# Side-chain swaps in a minibinder for a ChrR-like cupin

The target is a ChrR-like cupin domain-containing protein from Mycobacteriales.

Target sequence: MQTLQELDVNYMSGIDNPWIPFTPLTDQVFLKYWKVDPVRAEIIVSMKFPAGLELPPHYHTGIVVGHTVSGAWRYQENNWISRAGDTVYEVAGSSHTPESLEDTEVFFFLVGELLFLDADNKILWQENHKTSIERYTSYCAANGIASRDLTSWGG

Starting binder: MTEEEKQEYYDARGRVKKVIESSQRLVKAYPEGDPRNILNVAMTKKHKAKLKALEDDFARRLQ

Predicted starting complex, target first:
């Protein structure tokens, strides 16, 4: 039986939580999934990416909060550089092209989907709760890691 | 250039090359017309340009 405190507060250790390649976009960017809530369309995920990497341009249907843990990155559309300790907040409907300047780690809170665009601004690929769960569970299965239910409040 | 600056360049160059190799593998993994192929063709082109710019900048600094 769960206590009320166990219902109120969720904990996930980072030691046993894997860094997973961000395929099919690239195998050089890694994701650490903390939470995937399909009801509220919320994803909590850490991302590591190498210096000099540019992700494809994409559109967010919801908000983005990104807190830089280490390194330096920017959006090509903006004049700032986010470094360790800095936070970026983006409104729903933002569009951007991320680029790393150093080997970088960012902690993200995302709402909604990422819509990757072609040269004509048509949607080529969607990243959402379904793709996130599939990537996580497939990786865990392929690597002998006991997967957690990322959609639950703690595990 | 300091030895530390040279090492930073070599590390950055290596990372960009690995990104290029990744996108090239993914181009081969998906048929033409597949969104995943299209994205990775574009990313290969973009990162090859970044690699050349990085290499050109390093060569200028050595002269």
């Amino acid at each position: 039986m769960q206590t009320l405190q166990e219902l109120d507060v969720n904990y996930m250790s980072g030691i046993d939580n894997p860094w997973i390649p961000f395929t099919p976009l690239t195998d050089q960017v890694f994701l650490k999934y903390w939470k995937v809530d399909p009801v509220r369309a919320e994803i909590i995920v850490s991302m590591k990416f190498p210096a000099g990497l540019e992700l494809p341009p994409h559109y967010h249907t919801g908000i983005v909060v990104g807190h830089t843990v280490s390194g330096a990155w920017r959006y090509q559309e903006n004049n700032w550089i986010s470094r360790a300790g800095d936070t970026v907040y983006e409104v729903a409907g933002s569009s951007h092209t991320p680029e790393s300047l150093e080997d970088t780690e960012v902690f993200f809170f995302l709402v909604g989907e990422l819509l990757f665009l072609d040269a004509d601004n048509k949607i080529l690929w969607q990243e959402n709760h379904k793709t996130s769960i599939e990537r996580y569970t497939s990786y865990c299965a392929a690597n002998g890691i006991a997967s957690r239910d990322l959609t639950s409040w703690g595990g | 250039m300091t030895e530390e600056e040279k090492q930073e360049y070599y590390d950055a160059r290596g990372r960009v090359k690995k990104v290029i190799e990744s996108s090239q593998r993914l181009v081969k993994a998906y048929p033409e017309g597949d969104p995943r192929n299209i994205l990775n063709v574009a990313m290969t082109k973009k990162h090859k340009a970044k690699l050349k710019a990085l290499e050109d900048d390093f060569a200028r600094r050595l002269q």

All structures and binding outcomes here are computed predictions, and none has been measured.

## Arg25Val

Binder Arg25, in helix 1, forms a salt bridge with target Asp27. Is Arg25Val a threat to predicted binding?

Yes, binding is predicted to worsen, and the starting design remains the current lead. No reliable pose emerges, probably because valine cannot pair with the carboxylate.

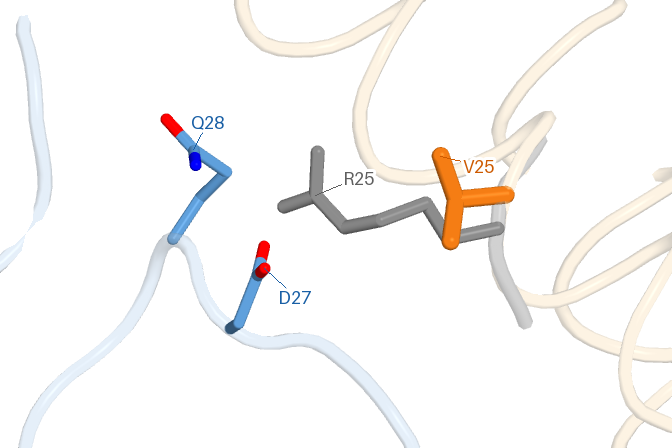
Arg25Val near target Asp27 and Gln28, with the old side chain gray, the new one orange and target residues blue. Here and below, any dashes link polar atoms that lie close in one sampled model; the discussion ignores those that don't recur across predictions.

## Ala12Arg

Binder Ala12, in helix 1, has no steady target contact. Is the Ala12Arg variant predicted to bind more tightly or more loosely?

Much more tightly in the model, so it becomes the current lead. Arg12 only grazes target Gln76, but the pose shifts: binder Arg15 gains packing against target Leu53 and a salt bridge to Glu54, while helix 2 loses polar contacts with that loop. The benefit seems indirect, perhaps from positive charge favoring this acidic neighborhood.

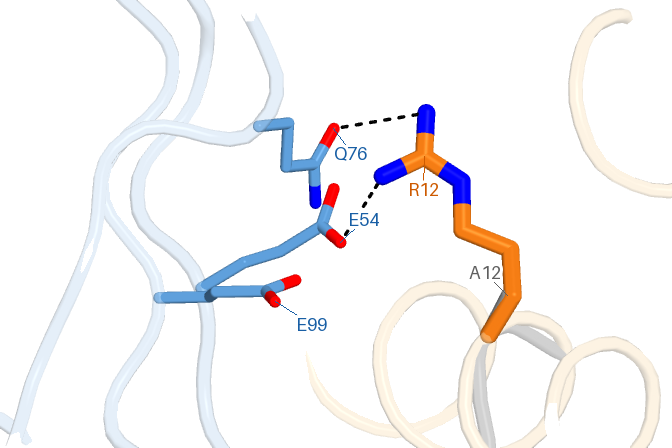
Ala12Arg near target Glu54, Gln76 and Glu99, with the old binder overlaid on the new pose.

## Arg12Glu+Leu39Phe+Met43Leu

Binder Arg12 brushes target Gln76. In helix 2, Leu39 rests against target Pro24, Leu25, Leu124 and Trp125, and Met43 against Pro56 and Phe116. Is predicted binding better or worse after Arg12Glu+Leu39Phe+Met43Leu?

Far worse, by prediction. Glu12 has no steady partner, Phe39 meets target Leu25, Pro56 and Phe116, and Leu43 meets target Leu55. Binder Arg15 loses its packing along target Gly52 to Glu54. Charge reversal or altered hydrophobic shape could drive the shift.

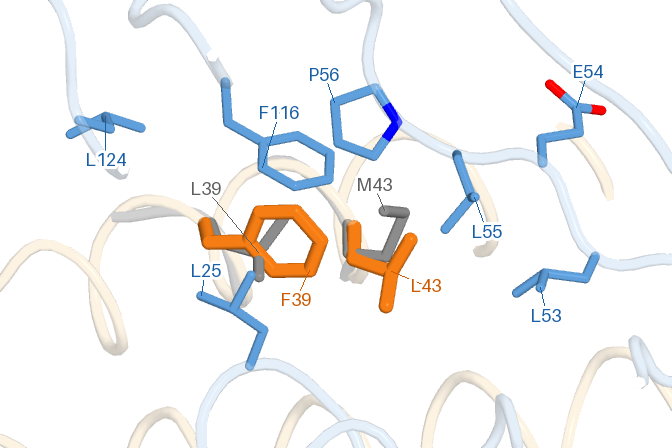
Leu39Phe+Met43Leu near target Leu25, Leu55, Pro56 and Phe116, overlaid in the new pose.

## Ser22Leu+Met43Val+His47Leu

Binder Ser22, in helix 1, hydrogen-bonds to target Thr26 and Asp27, while Met43 and His47 both touch target Pro56. Might Ser22Leu+Met43Val+His47Leu damage modelled binding?

Yes, predicted binding falls sharply, with no dependable pose. Leucine cannot reproduce serine's side-chain hydrogen bonds, though any of these swaps may contribute.

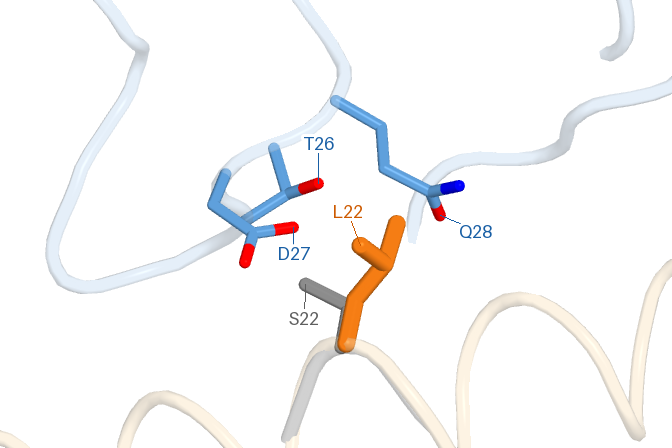
Ser22Leu overlaid on the earlier pose, near target Thr26, Asp27 and Gln28.

## Ser22Asn+Arg36Leu+Leu39Trp

Binder Ser22 bonds to target Thr26 and Asp27, while helix 2's Arg36 and Leu39 share target Pro24 and Trp125. Should Ser22Asn+Arg36Leu+Leu39Trp tighten or loosen predicted binding?

It is expected to loosen it greatly, and the binder's placement is uncertain. Asparagine and tryptophan may crowd sites that suit smaller residues.

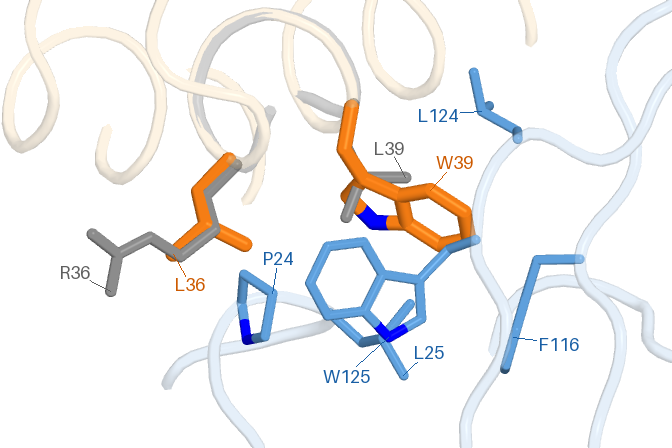
Arg36Leu+Leu39Trp overlaid on the earlier pose, near target Pro24, Leu124 and Trp125.

## Arg12Ala+Met43Phe

Binder Arg12 skims target Gln76, and Met43 lies against target Pro56 and Phe116. Does computed binding improve or decline with Arg12Ala+Met43Phe?

Computed binding declines steeply. Ala12 makes no steady contact, Phe43 meets target Thr26, Leu53, Leu55 and Pro56, and binder Arg15 slides toward target Ala51. Undoing Ala12Arg plausibly explains much of the loss.

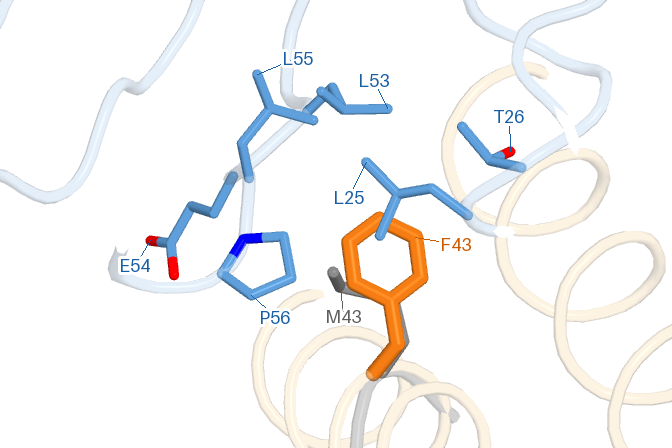
Met43Phe near target Thr26, Leu53, Leu55 and Pro56, overlaid in the new pose.

## Met43Phe+Asp57Glu

In helix 2, binder Met43 touches target Pro56 and Phe116, while Asp57 has no steady partner. Is Met43Phe+Asp57Glu cause for worry?

Yes, predicted binding is far weaker. Phe43 keeps only target Pro56, Glu57 stays unengaged, and binder Arg15 loses its salt bridge to target Glu54. The rigid ring is the likelier cause of the shifted pose, although it is never tested alone.

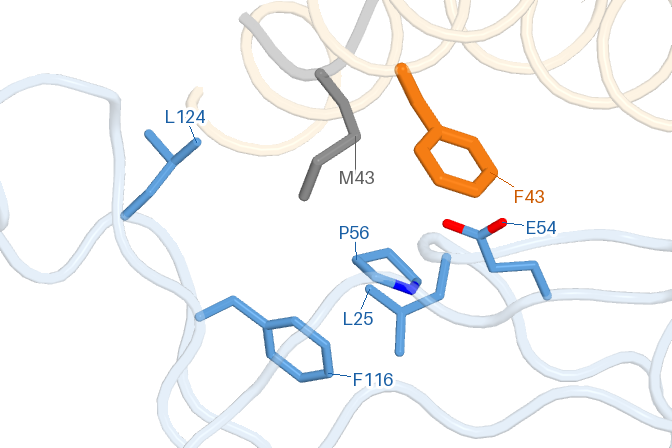
Met43Phe near target Leu25, Pro56 and Phe116.

## Arg12Ser+Arg25His

Binder Arg12 lightly touches target Gln76, and Arg25 pairs with target Asp27. Is Arg12Ser+Arg25His modelled as tighter or looser than the current lead?

Far looser, the prediction says, with no trustworthy pose. Removing both arginines probably reduces attraction to the target's acidic residues, since histidine is shorter and mostly neutral.

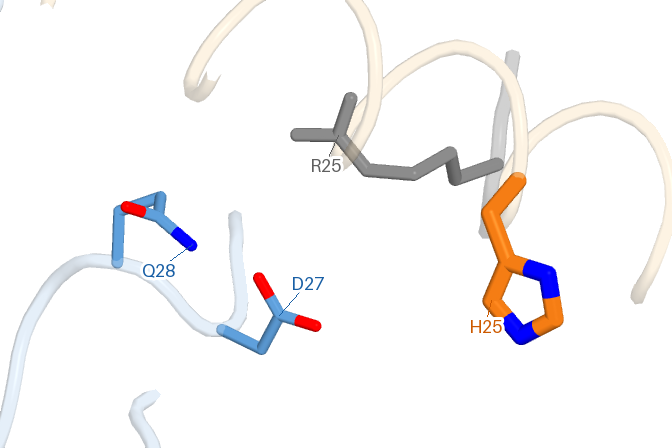
Arg25His near target Asp27 and Gln28.

## Leu39Met

Binder Leu39 nestles among target Pro24, Leu25, Leu124 and Trp125. Would predicted binding be better or worse after Leu39Met?

Worse, in the model. Met39 trades target Pro24 for Phe116, and binder Arg15 gives up its packing along target Gly52 to Glu54 for Ala51. In this background, flexible methionine may permit a less favorable pose.

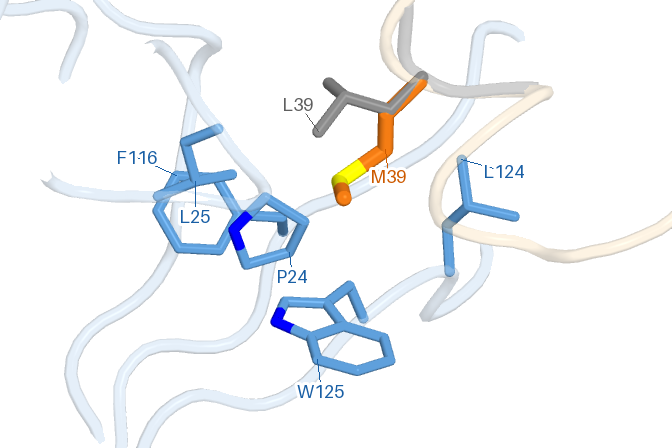
Leu39Met near target Pro24, Phe116 and Trp125, overlaid in the new pose.

## Arg15Val+Lys18Gly+His47Phe

In helix 1, Arg15 forms salt bridges with target Glu54 and Glu99, and Lys18 contacts target Gly52 and Leu53. Binder His47 touches target Pro56. Could Arg15Val+Lys18Gly+His47Phe wreck predicted binding?

Yes, a large loss is predicted, and no convincing pose remains. Lost positive charge is a likely contributor, and glycine may also destabilize the helix.

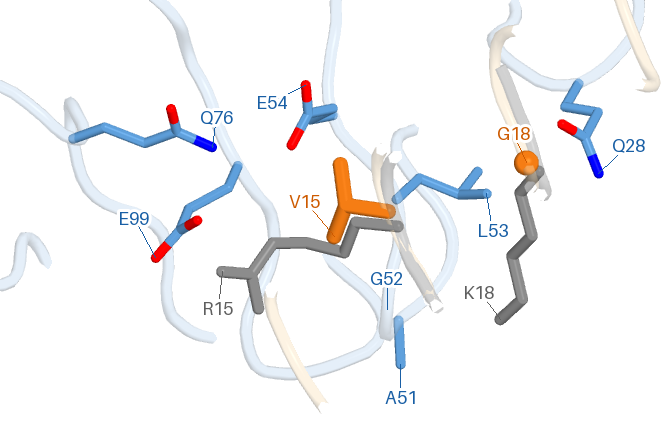
Arg15Val+Lys18Gly overlaid on the earlier pose, near target Gly52, Leu53, Glu54 and Glu99.

## Ala42Gly+Met43Arg

In helix 2, Ala42 touches target Leu124, and Met43 touches target Pro56 and Phe116. Does Ala42Gly+Met43Arg give tighter or looser computed binding?

Looser, as computed. Gly42 loses contact, while Arg43 keeps target Pro56 and hydrogen-bonds to the Glu54 backbone. The pose shifts and binder Arg15 loses its packing along target Gly52 to Glu54, which may outweigh the new bond.

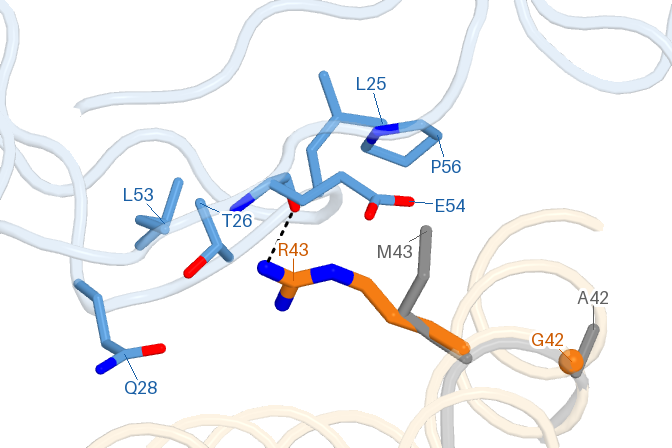
Ala42Gly+Met43Arg near target Leu25, Glu54 and Pro56, overlaid in the new pose.

## Pro35Asp+Ala49Lys

Neither Pro35 nor Ala49, both in binder helix 2, steadily touches the target. Is modelled binding better or worse with Pro35Asp+Ala49Lys?

Better, by prediction, making this the current lead. Neither new residue makes steady contact, and binder Lys18 loses its hydrogen bond to target Gly52, so the contacts do not explain the gain.

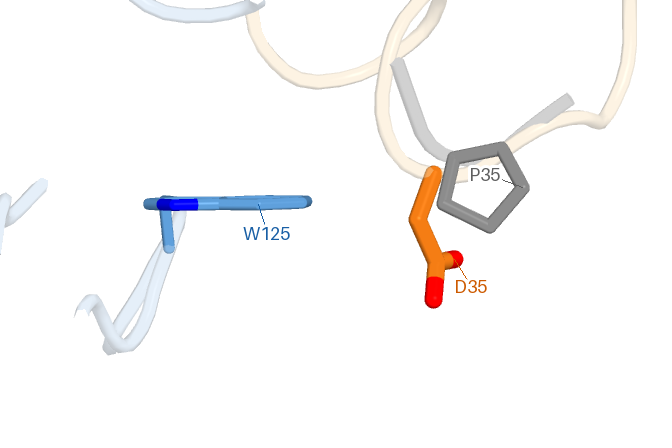
Pro35Asp shown with target Trp125.

## Arg15Glu+Arg25Asn+His47Leu

Binder Arg15 pairs with target Glu54 and Glu99, Arg25 pairs with target Asp27, and His47 touches target Pro56. Should Arg15Glu+Arg25Asn+His47Leu raise concern?

Yes, binding is expected to be much weaker, and the binder cannot be placed reliably. Glu15 probably repels the target's glutamates, while Asn25 cannot form a salt bridge.

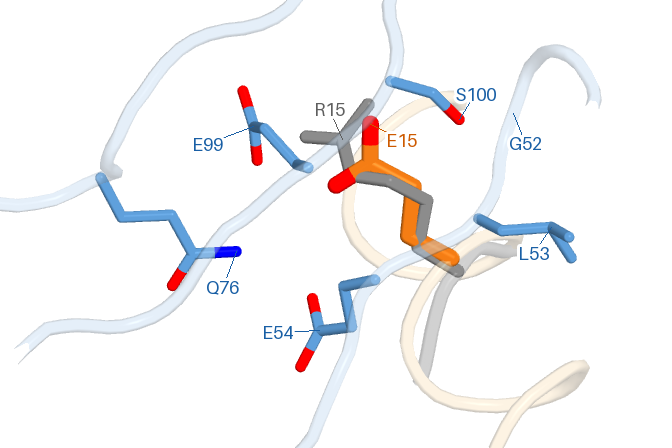
Arg15Glu overlaid on the earlier pose, near target Glu54 and Glu99.

## Leu39Met+Lys46Met+His47Tyr

Along helix 2, Leu39 contacts target Pro24, Leu25, Leu124 and Trp125, Lys46 bonds to the target's Leu117 backbone, and His47 touches target Pro56. Is Leu39Met+Lys46Met+His47Tyr predicted to be tighter or looser?

Tighter, in the model, and it becomes the current lead. Met39 keeps leucine's partners, Met46 meets target Asp118, and Tyr47 retains target Pro56 while adding packing and a hydrogen bond to Glu54. Since Leu39Met alone fares worse in an earlier lead, its companions may supply the gain, but neither is isolated.

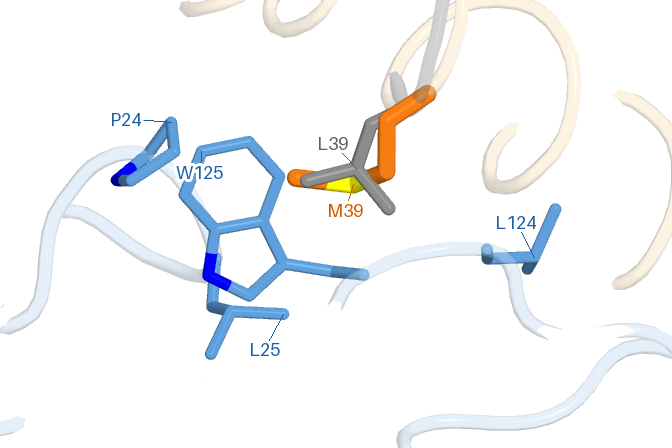
Leu39Met near target Pro24, Leu25, Leu124 and Trp125.

## Arg15His+Val19Asn+Arg36Phe

Binder Arg15 bridges target Glu54 and Glu99, Val19 grazes target Gln28 and Glu54, and Arg36 lies against target Pro24 and Trp125. Does Arg15His+Val19Asn+Arg36Phe help or hurt predicted binding?

It hurts predicted binding badly. His15 contacts target Ala51 and Gly52, Asn19 remains marginal, and Phe36 keeps arginine's partners. The lost salt bridges probably matter most, even though binder Arg12 picks up target Glu99.

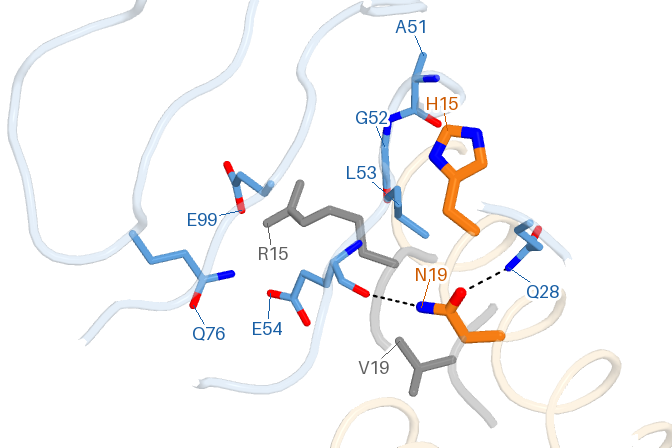
Arg15His+Val19Asn near target Gln28, Ala51, Gly52, Glu54 and Glu99.

## Lys18Tyr+Tyr47Ala

Binder Lys18 has a backbone hydrogen bond with target Gln28 and touches Leu53, while Tyr47 engages target Glu54 and Pro56. Is Lys18Tyr+Tyr47Ala a risk?

Yes, modelled binding is far worse. Tyr18 rests against target Gln28 and Leu53 without the hydrogen bond, and Ala47 has no steady contact. Losing tyrosine's reach at position 47 is a plausible cause, though both swaps may contribute.

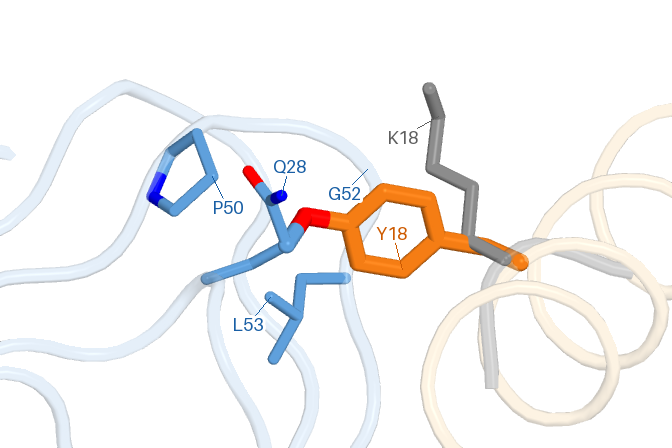
Lys18Tyr near target Gln28 and Leu53.

## What this target wants

The best design carries Ala12Arg+Pro35Asp+Leu39Met+Lys46Met+His47Tyr+Ala49Lys and is predicted to bind far better than the start.

Final binder: MTEEEKQEYYDRRGRVKKVIESSQRLVKAYPEGDDRNIMNVAMTKMYKKKLKALEDDFARRLQ

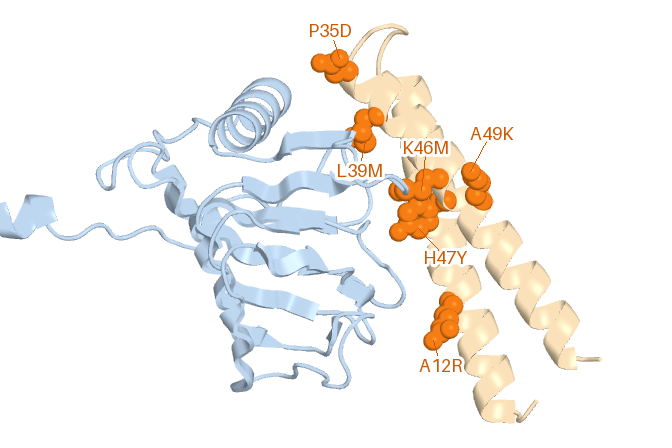
The final complex, with the target pale blue, the binder pale orange and side chains that differ from the start as orange spheres.

On binder helix 1, the predictions favor positive charge: Arg15 for target Glu54 and Glu99, Arg25 for target Asp27, and Arg12, apparently to support the pose. Small, polar Ser22 suits target Thr26 and Asp27.

On helix 2, they favor leucine or, in the right company, methionine at 39 against target Pro24, Leu25, Leu124 and Trp125, with binder Arg36 and Asn40 also engaging Pro24. Binder Met43 and Tyr47 cover target Pro56, while Tyr47 and Lys50 hold target Glu54.

The predictions argue against removing the helix 1 arginines or dislodging Arg15. Larger residues at binder position 22, aromatic rings at 39 or 43, and alanine at 47 also look unfavorable, though that evidence comes only from combined swaps.